Q: The target is a phosphopantetheine-binding protein from Actinomycetes.

Target sequence: MTAFEAVRSSLLEVVPEVDPAQVVPGRALAELGCTSIDRAEIVMLAMERLGLDVPVAEFGGLDDIDAIVGLLARHG

Starting nanobody, numbered sequentially along the chain: QLQLVESGGGLVQAGGSLRLSCTASGSMGRAGWFRQGPGKEREFVAVIRRDDGKAYYVDSVKGRFTISRDNAKNTLYLQMNSLKSEDTAVYYCAAEDVNEIGYEYWGKGTRVTVSS

Predicted starting complex, target first:
């Protein structure tokens, strides 16, 4: 499972109302209607699916799918 | 508009326990706790799903803190055990209104001070 696949699947599970076609690398989570609470859960669920244990603080300031995926990929 | 009121903060010795409550004016969707320590930015602590109650925690509190919710009472809880001086912060409740996608609401916070 790639980092992108983990983030995308987690996002769609956490916020099933999001149009799957809009979940693309350059998209900010806020543009998809994700709150701060949603973002926290998406990141945590993605890490669980990848078997990663990245300190949550490292995701600070990462607002789009590219940035989150990039950080996860560096640790995977 | 969802209104959130936190309670249960206070002064506690290291190693002690506190239970925070957050009462909402209506039904909460996803909900969680965040905190802001002195001179620090606000950080994620825990989040819990409405439906199945699955929860996630920041690494520094795993095994010590437990988030829970009582949907019938529109209330969110944070049980904090084995408190450390590093847990000193203002703790904020945050929640989505179940009827308002993309909006989140915040309480005014409750202060927790852990003395060594």
């Amino acid at each position: 499972m790639t980092a992108f696949e983990a983030v995308r699947s987690s996002l769609l599970e956490v916020v099933p109302e999001v149009d799957p076609a809009q979940v693309v690398p350059g998209r900010a989570l806020a543009e998809l209607g994700c709150t701060s609470i949603d973002r926290a859960e998406i990141v945590m669920l993605a890490m669980e699916r990848l078997g990663l244990d990245v300190p949550v603080a490292e995701f600070g300031g990462l607002d789009d799918i590219d940035a989150i995926v990039g950080l996860l990929a560096r640790h995977g | 508009q969802l209104q959130l009121v936190e309670s249960g903060g206070g002064l506690v010795q290291a190693g002690g326990s506190l239970r925070l409550s957050c009462t909402a004016s209506g039904s909460m969707g996803r909900a969680g706790w965040f905190r802001q320590g002195p001179g620090k930015e606000r950080e994620f602590v825990a989040v819990i799903r409405r439906d199945d109650g699955k929860a996630y925690y920041v690494d520094s509190v795993k095994g010590r803190f437990t988030i829970s919710r009582d949907n019938a009472k529109n209330t969110l809880y944070l049980q904090m055990n084995s408190l450390k001086s590093e847990d000193t912060a203002v703790y904020y409740c945050a929640a989505e209104d179940v009827n308002e996608i993309g909006y989140e609401y915040w309480g005014k916070g409750t202060r927790v001070t852990v003395s060594s």

A: All structures and binding outcomes here are computed predictions, not measurements.

Q: What does I to H at position 101 of the binder do to predicted affinity?

A: It leaves it about the same. Binder I101 rests against target E17, and histidine keeps that contact while also reaching target V15. The added contact brings no clear benefit, so the starting design remains the running best.

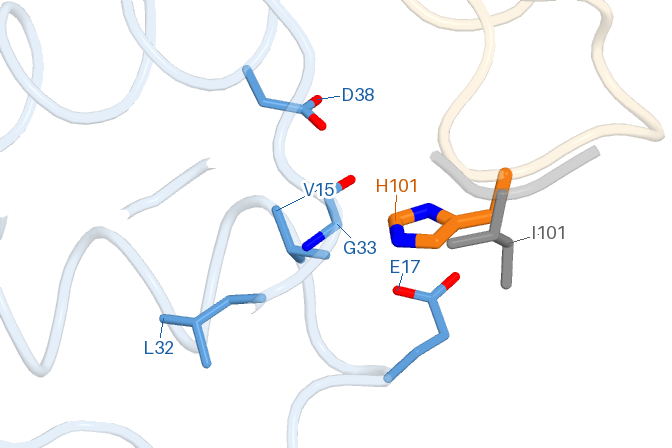
I to H at position 101, with the old side chain gray, the new one orange, and target residues, including V15 and E17, blue. Here and below, any dashes link polar atoms that lie close in one sampled model; a bond that most other predictions lack is treated as absent in the text.

Q: Would R to S at position 49 be a gain or a loss for binding?

A: A predicted loss. Binder R49 forms salt bridges with target E13 and E41. The serine variant cannot be placed reliably on the target, so its contacts and the cause of the loss are uncertain. Arginine stays.

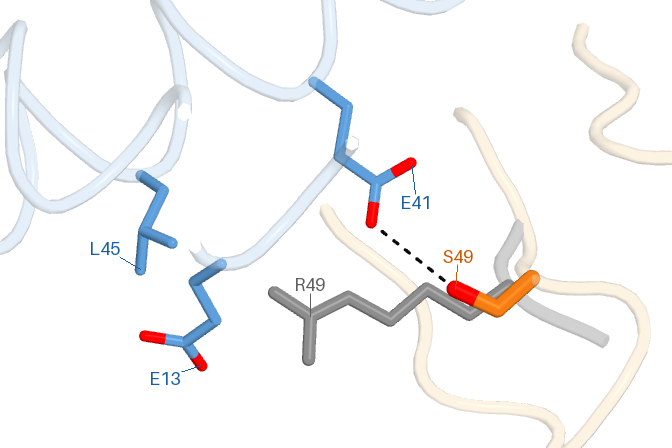
R to S at position 49, near target E13, E41 and L45.

Q: Can R to A at position 30, together with E to H at position 96, be regarded as beneficial?

A: Yes, the pair is predicted to be beneficial. Binder R30 gives up salt bridges with target D38 and E41 and a hydrogen bond to the backbone of target V14, leaving an alanine that only grazes the surface. Binder H96 keeps the glutamate's hydrogen bond to target T35 and adds packing against I37, while binder F34 gains contact with target S36.

Removing the negative charge beside target D38 plausibly relieves repulsion, though neither substitution can be credited alone. Both enter the running best.

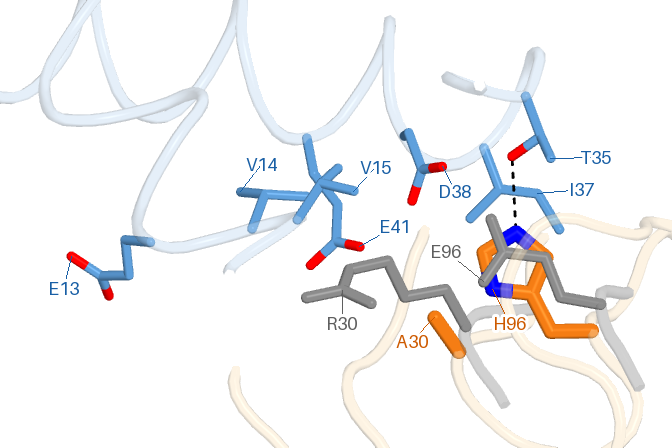
R to A at position 30 and E to H at position 96, with target V14, T35, I37, D38 and E41.

Q: How would you describe the impact of A to G at position 94 with G to E at position 102?

A: Negative, the prediction suggests. Binder A94 sits against target I37, and glycine, lacking the methyl group, nearly loses that contact. Binder position 102 stays at the fringe, but now carries a negative charge near target E17. Either change could be responsible, and neither is kept.

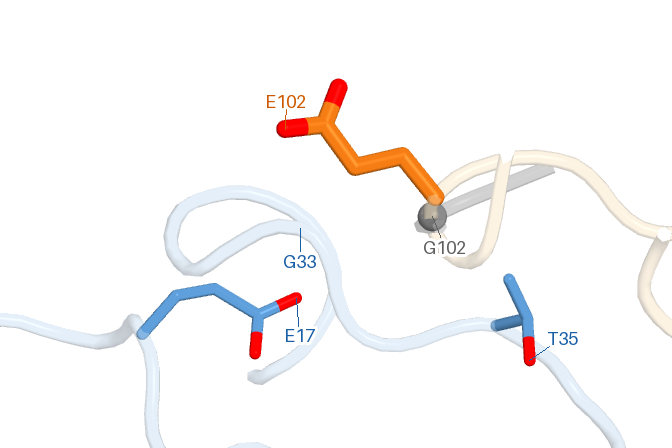
G to E at position 102, near target E17, G33 and T35.

Q: What does R to T at position 49 do to affinity?

A: It leaves predicted affinity about where it is. Threonine gives up the salt bridges to target E13 and E41, and binder Y56 loses its hydrogen bond to target E48. Those interactions therefore seem dispensable in this background. The running best keeps R49.

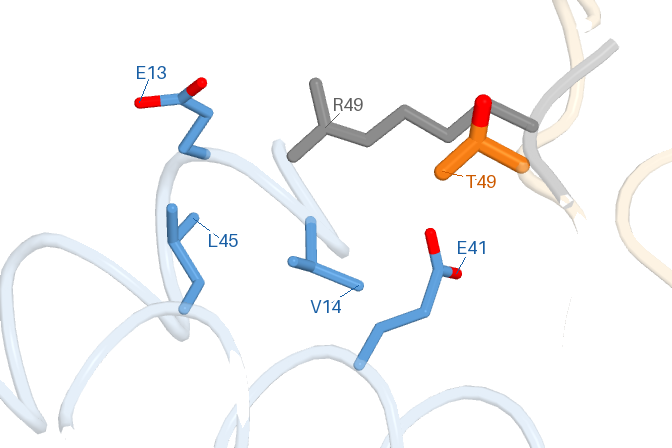
R to T at position 49, with target E13, V14, E41 and L45.

Q: Would A to V at position 31 with V to A at position 47 be a gain or a loss?

A: A loss in modelled binding. Either residue at binder position 31 only brushes target I37, while shortening binder V47 removes most of its contact with target E41. The links from binder R49 to target E41 and from binder Y56 to target E48 also disappear. Looser packing may contribute, but the two effects cannot be separated, and the pair is dropped.

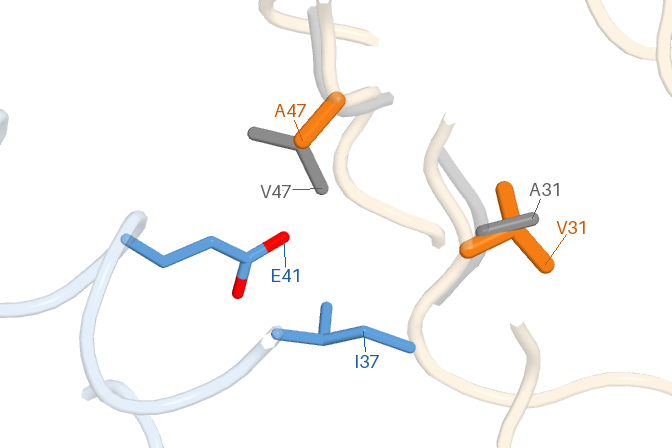
A to V at position 31 and V to A at position 47, with target I37 and E41.

Q: Can Y to K at position 56 be regarded as beneficial for engaging the target?

A: No, it is predicted to be detrimental. Binder Y56 lies against target M44 and L45 and hydrogen-bonds to E48. Lysine keeps the M44 contact and forms a salt bridge with E48, but loses L45. Binder K54 also loses its own bridge to target E48, and binder R49 its bridge to target E13. A new charge pair seems a poor exchange for a ring covering nonpolar surface, so tyrosine stays.

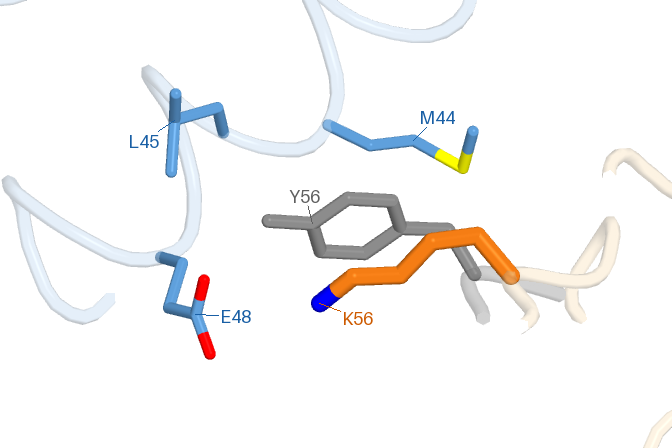
Y to K at position 56, with target M44, L45 and E48.

Q: How would you describe the impact of Y to F at position 56?

A: Positive, according to the prediction. Without the hydroxyl there is no hydrogen bond to target E48, but the ring still covers target M44 and L45 and now meets E41 as well. This suggests that the ring's fit matters more than the polar tip. F56 joins the running best.

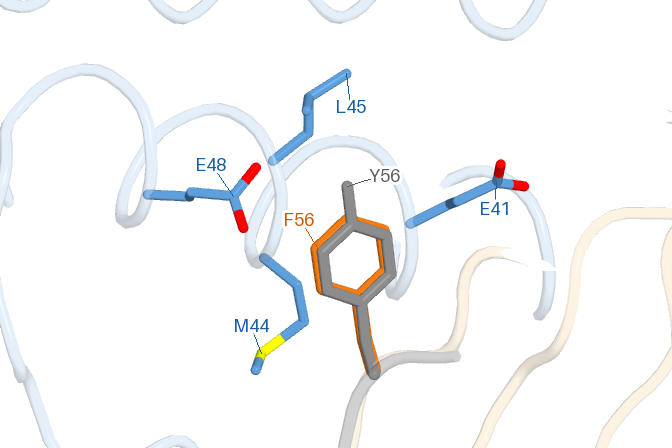
Y to F at position 56, with target E41, M44, L45 and E48.

Q: What does I to V at position 101 do to affinity?

A: Very little change is predicted. Valine is one carbon smaller and leans on target E17 just as isoleucine does. Together with the histidine result, this points to a tolerant position. The running best retains I101.

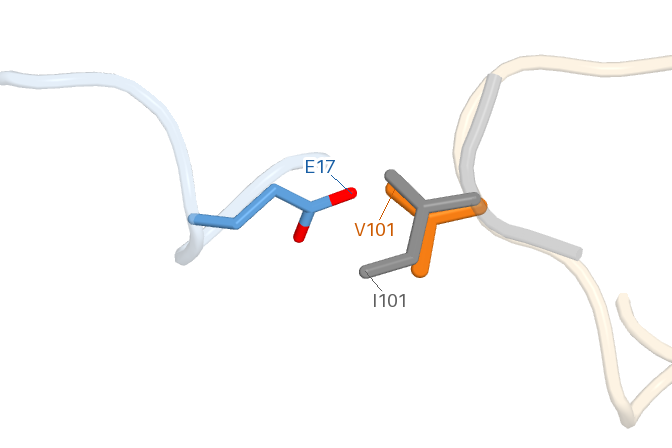
I to V at position 101, beside target E17.

Q: Would R to I at position 49 with K to R at position 54 be a gain or a loss?

A: A large predicted loss. Binder I49 touches target E41 but cannot form arginine's salt bridges. Binder R54 preserves the bridge to target E48, while binder F56 loses contact with target L45. Since threonine sheds the same bridges at little cost, their absence is an unlikely full explanation. Disturbed ring packing may matter, but either substitution could cause it, and neither is kept.

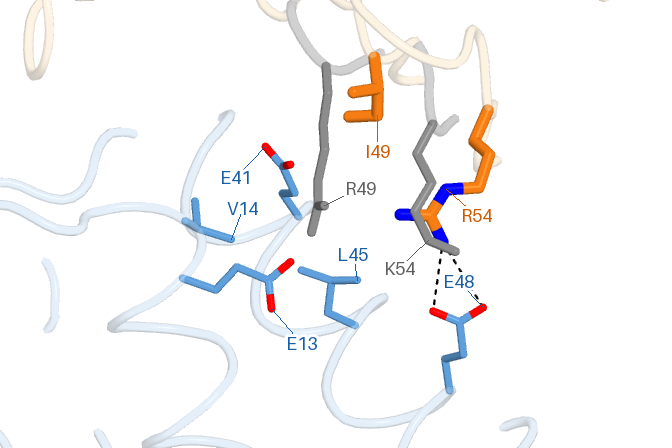
R to I at position 49 and K to R at position 54, with target E13, E41, L45 and E48.

Q: Can H to F at position 96 be regarded as beneficial?

A: No, it is predicted to be strongly detrimental. Binder H96 hydrogen-bonds to target T35 and fits against T35 and I37. Phenylalanine's ring is larger and cannot make that bond, which may be the problem, although no dependable bound arrangement emerges to support the idea. Histidine stays.

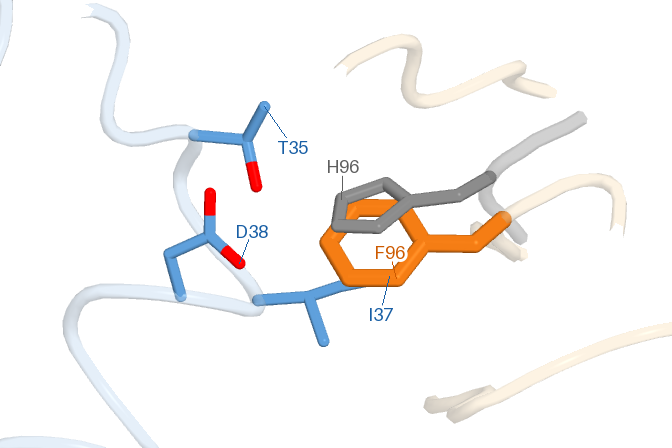
H to F at position 96, with target T35, I37 and D38.

Q: How would you describe the impact of F to M at position 56?

A: Strongly negative in the prediction. Where the ring covers target E41, M44 and L45, methionine meets A40, M44 and V56, and binder R49 loses its salt bridge to target E41. Hydrophobicity alone appears insufficient: a flat, rigid ring may hold the binder in a way that a flexible chain cannot. F56 stays.

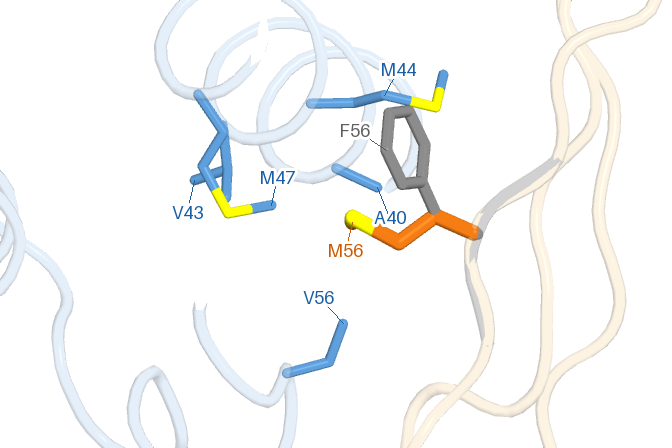
F to M at position 56, with the old binder laid onto the new pose, near target A40, M44 and V56.

Q: What does R to N at position 49 do to affinity?

A: It leaves computed affinity essentially alone. Asparagine hardly reaches target E41 and makes neither of arginine's salt bridges, while binder F56 picks up contact with target E48. As with threonine, a positive charge seems optional here. The running best is unchanged.

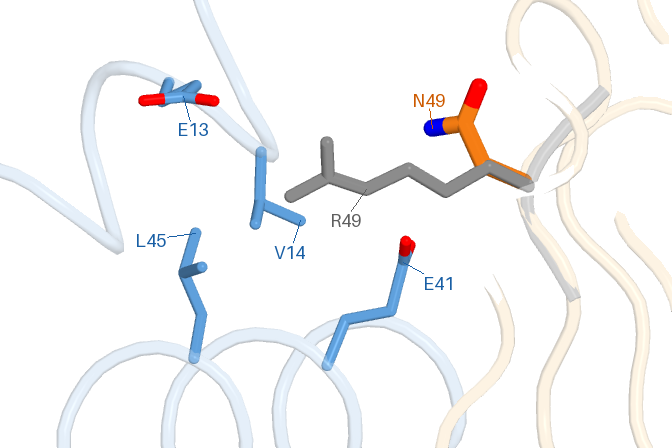
R to N at position 49, with target E13, V14, E41 and L45.

Q: Would E to L at position 104 be a gain or a loss for binding?

A: A loss is expected. Binder E104 hydrogen-bonds to the backbone of target S36 and I37 and to the S36 side chain. These residues begin a helix, where exposed backbone NH groups generally welcome a carboxylate. Leucine rests on target T35 and I37 but cannot make those bonds, which probably explains the decline. Binder A94 also loses contact with target I37. Glutamate stays.

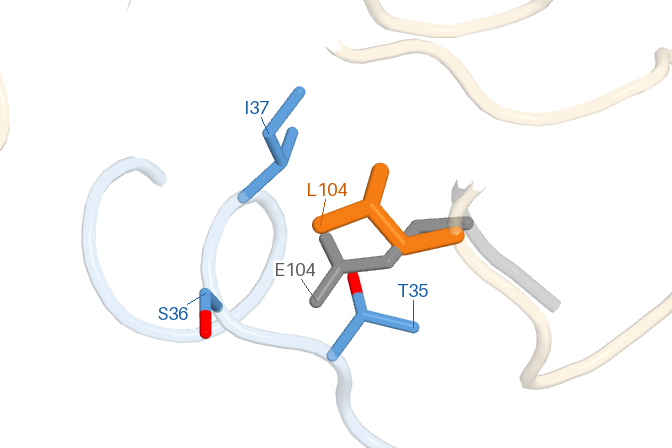
E to L at position 104, with target T35, S36 and I37.

Q: Can Y to K at position 103 be regarded as beneficial?

A: Yes, a benefit is predicted. Direct contacts do not explain it, since both side chains only skim target T35. Elsewhere, binder D59 is no longer close to the like-charged target D53. An added positive charge might also suit this acidic target, but that is conjecture. K103 enters the running best.

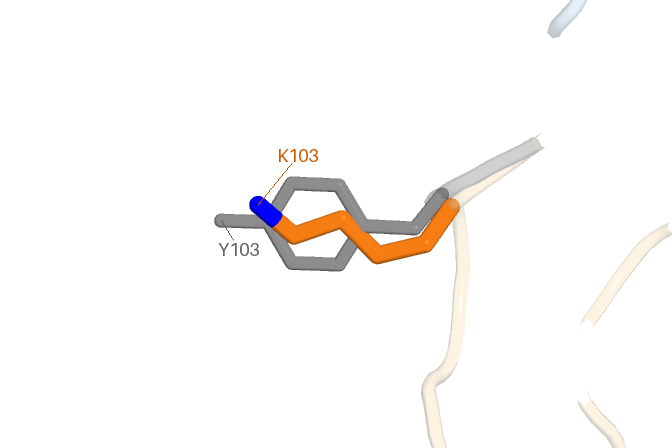
Y to K at position 103, with no target residue close enough to be drawn.

Q: How would you describe the impact of A to W at position 31?

A: Very negative, as modelled. Like alanine, tryptophan scarcely meets target I37, but the contacts around it change. Binder A30 and V47 take over from A94 and H96 against target I37, binder H96 loses its hydrogen bond to target T35, and binder R49 approaches the target's own R49. The bulk seems to unsettle the interface indirectly, so alanine stays.

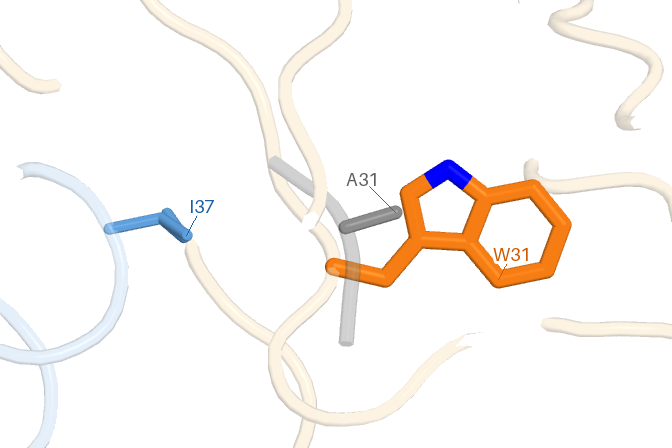
A to W at position 31, near target I37.

Q: What does F to M at position 56, combined with H to T at position 96, do to affinity?

A: It sharply reduces predicted affinity. Methionine again trades target E41 and L45 for A40 and V56, and threonine touches target T35 without histidine's hydrogen bond or I37 contact. Binder A30 and V47 gain contacts, while binder F34, F44 and V58 lose some. Methionine is already very damaging alone, so threonine's share is unknown. Neither is carried forward.

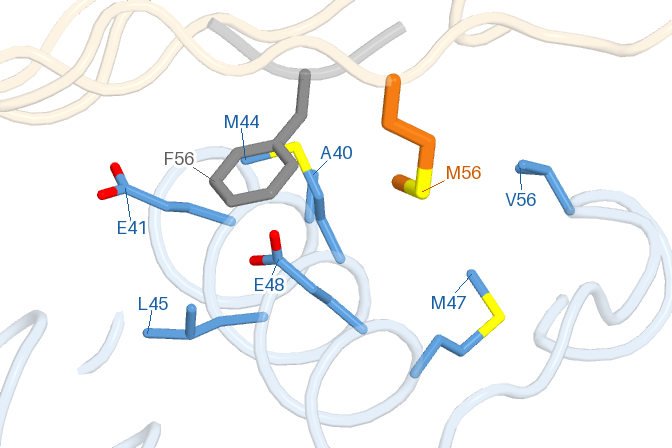
F to M at position 56, with target A40, E41, M44, L45 and V56.

Q: Would A to H at position 95 be a gain or a loss?

A: A large loss in computed binding. Both residues make only marginal contact with target I37, but binder F34, V58 and A94 come away from target S36, V56 and I37, respectively, and binder D59 again nears target D53. New contacts, including a hydrogen bond from binder H96 to target D38, do not compensate. The larger side chain may shift how the binder sits, and A95 stays.

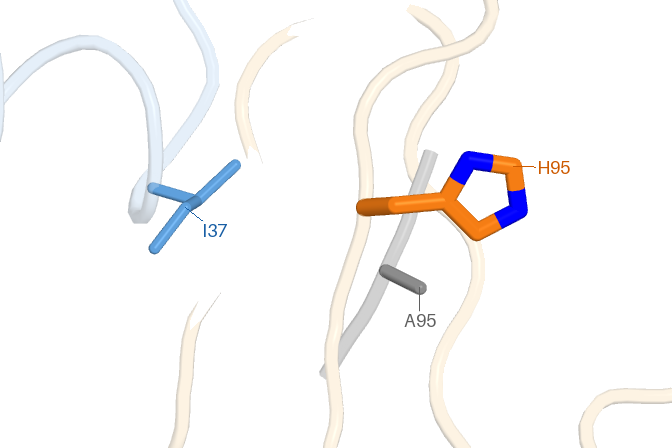
A to H at position 95, near target I37.

Q: Can E to N at position 104 be regarded as beneficial?

A: No, it is predicted to be highly detrimental. Asparagine keeps a hydrogen bond to the backbone of target S36 and adds one to T35, but loses those to the I37 backbone and S36 side chain. Binder D59 also moves near target D53. Taken with leucine, this suggests that the site favors glutamate's reach and charge, and that polarity is not enough. E104 stays.

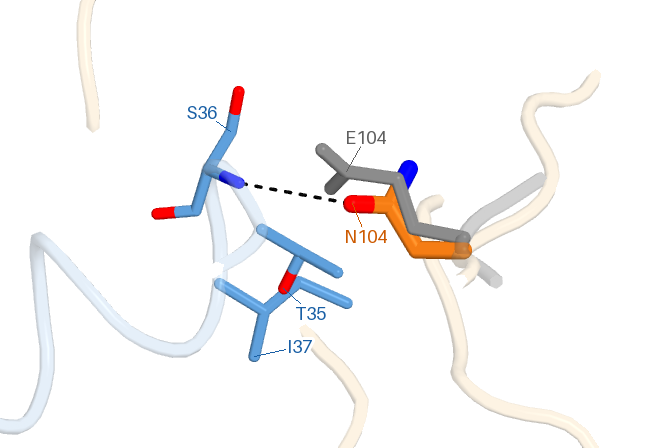
E to N at position 104, with target T35, S36 and I37.

Q: Which design is best overall?

A: The one carrying R to A at position 30, Y to F at position 56, E to H at position 96 and Y to K at position 103. It is predicted to bind far better than the start, and its interface is modelled with confidence.

Final sequence: QLQLVESGGGLVQAGGSLRLSCTASGSMGAAGWFRQGPGKEREFVAVIRRDDGKAFYVDSVKGRFTISRDNAKNTLYLQMNSLKSEDTAVYYCAAHDVNEIGKEYWGKGTRVTVSS

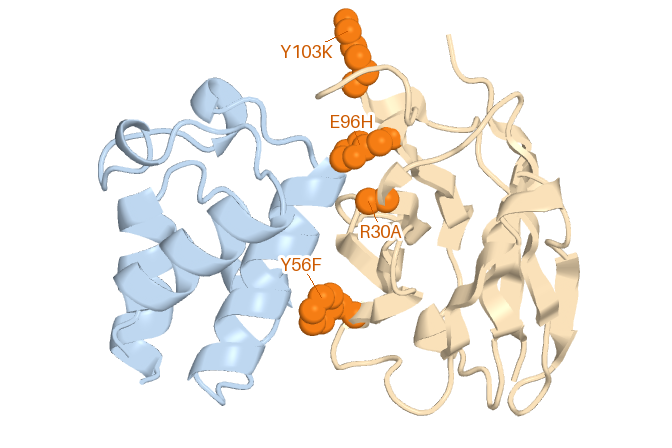
The final complex, with the target pale blue, the binder pale orange, and side chains that differ from the start as orange spheres.

Q: What does this target want from a binder?

A: The predictions favor a hold on two neighboring patches. Around target T35, S36 and I37, they favor glutamate at binder position 104 to cap the helix, and histidine at 96 to combine a hydrogen bond with packing, supported by binder F34 and A94. Over target E41, M44 and L45, they favor an aromatic ring at binder position 56, with phenylalanine ahead of tyrosine. Binder F44 and V58 add nonpolar contacts nearby, and binder K54 pairs with target E48.

Binder R49 bridges to target E13 and E41, though threonine and asparagine do about as well. Binder position 101 tolerates some variation, and lysine is preferred to tyrosine at 103 for unclear reasons.

On the binder, the predictions argue against bulky residues at 31 and 95, flexible chains at 56, phenylalanine at 96, and leucine or asparagine at 104. More tentatively, they discourage shrinking 47 or 94, or placing acidic side chains beside the target's own, since that evidence comes mainly from paired substitutions.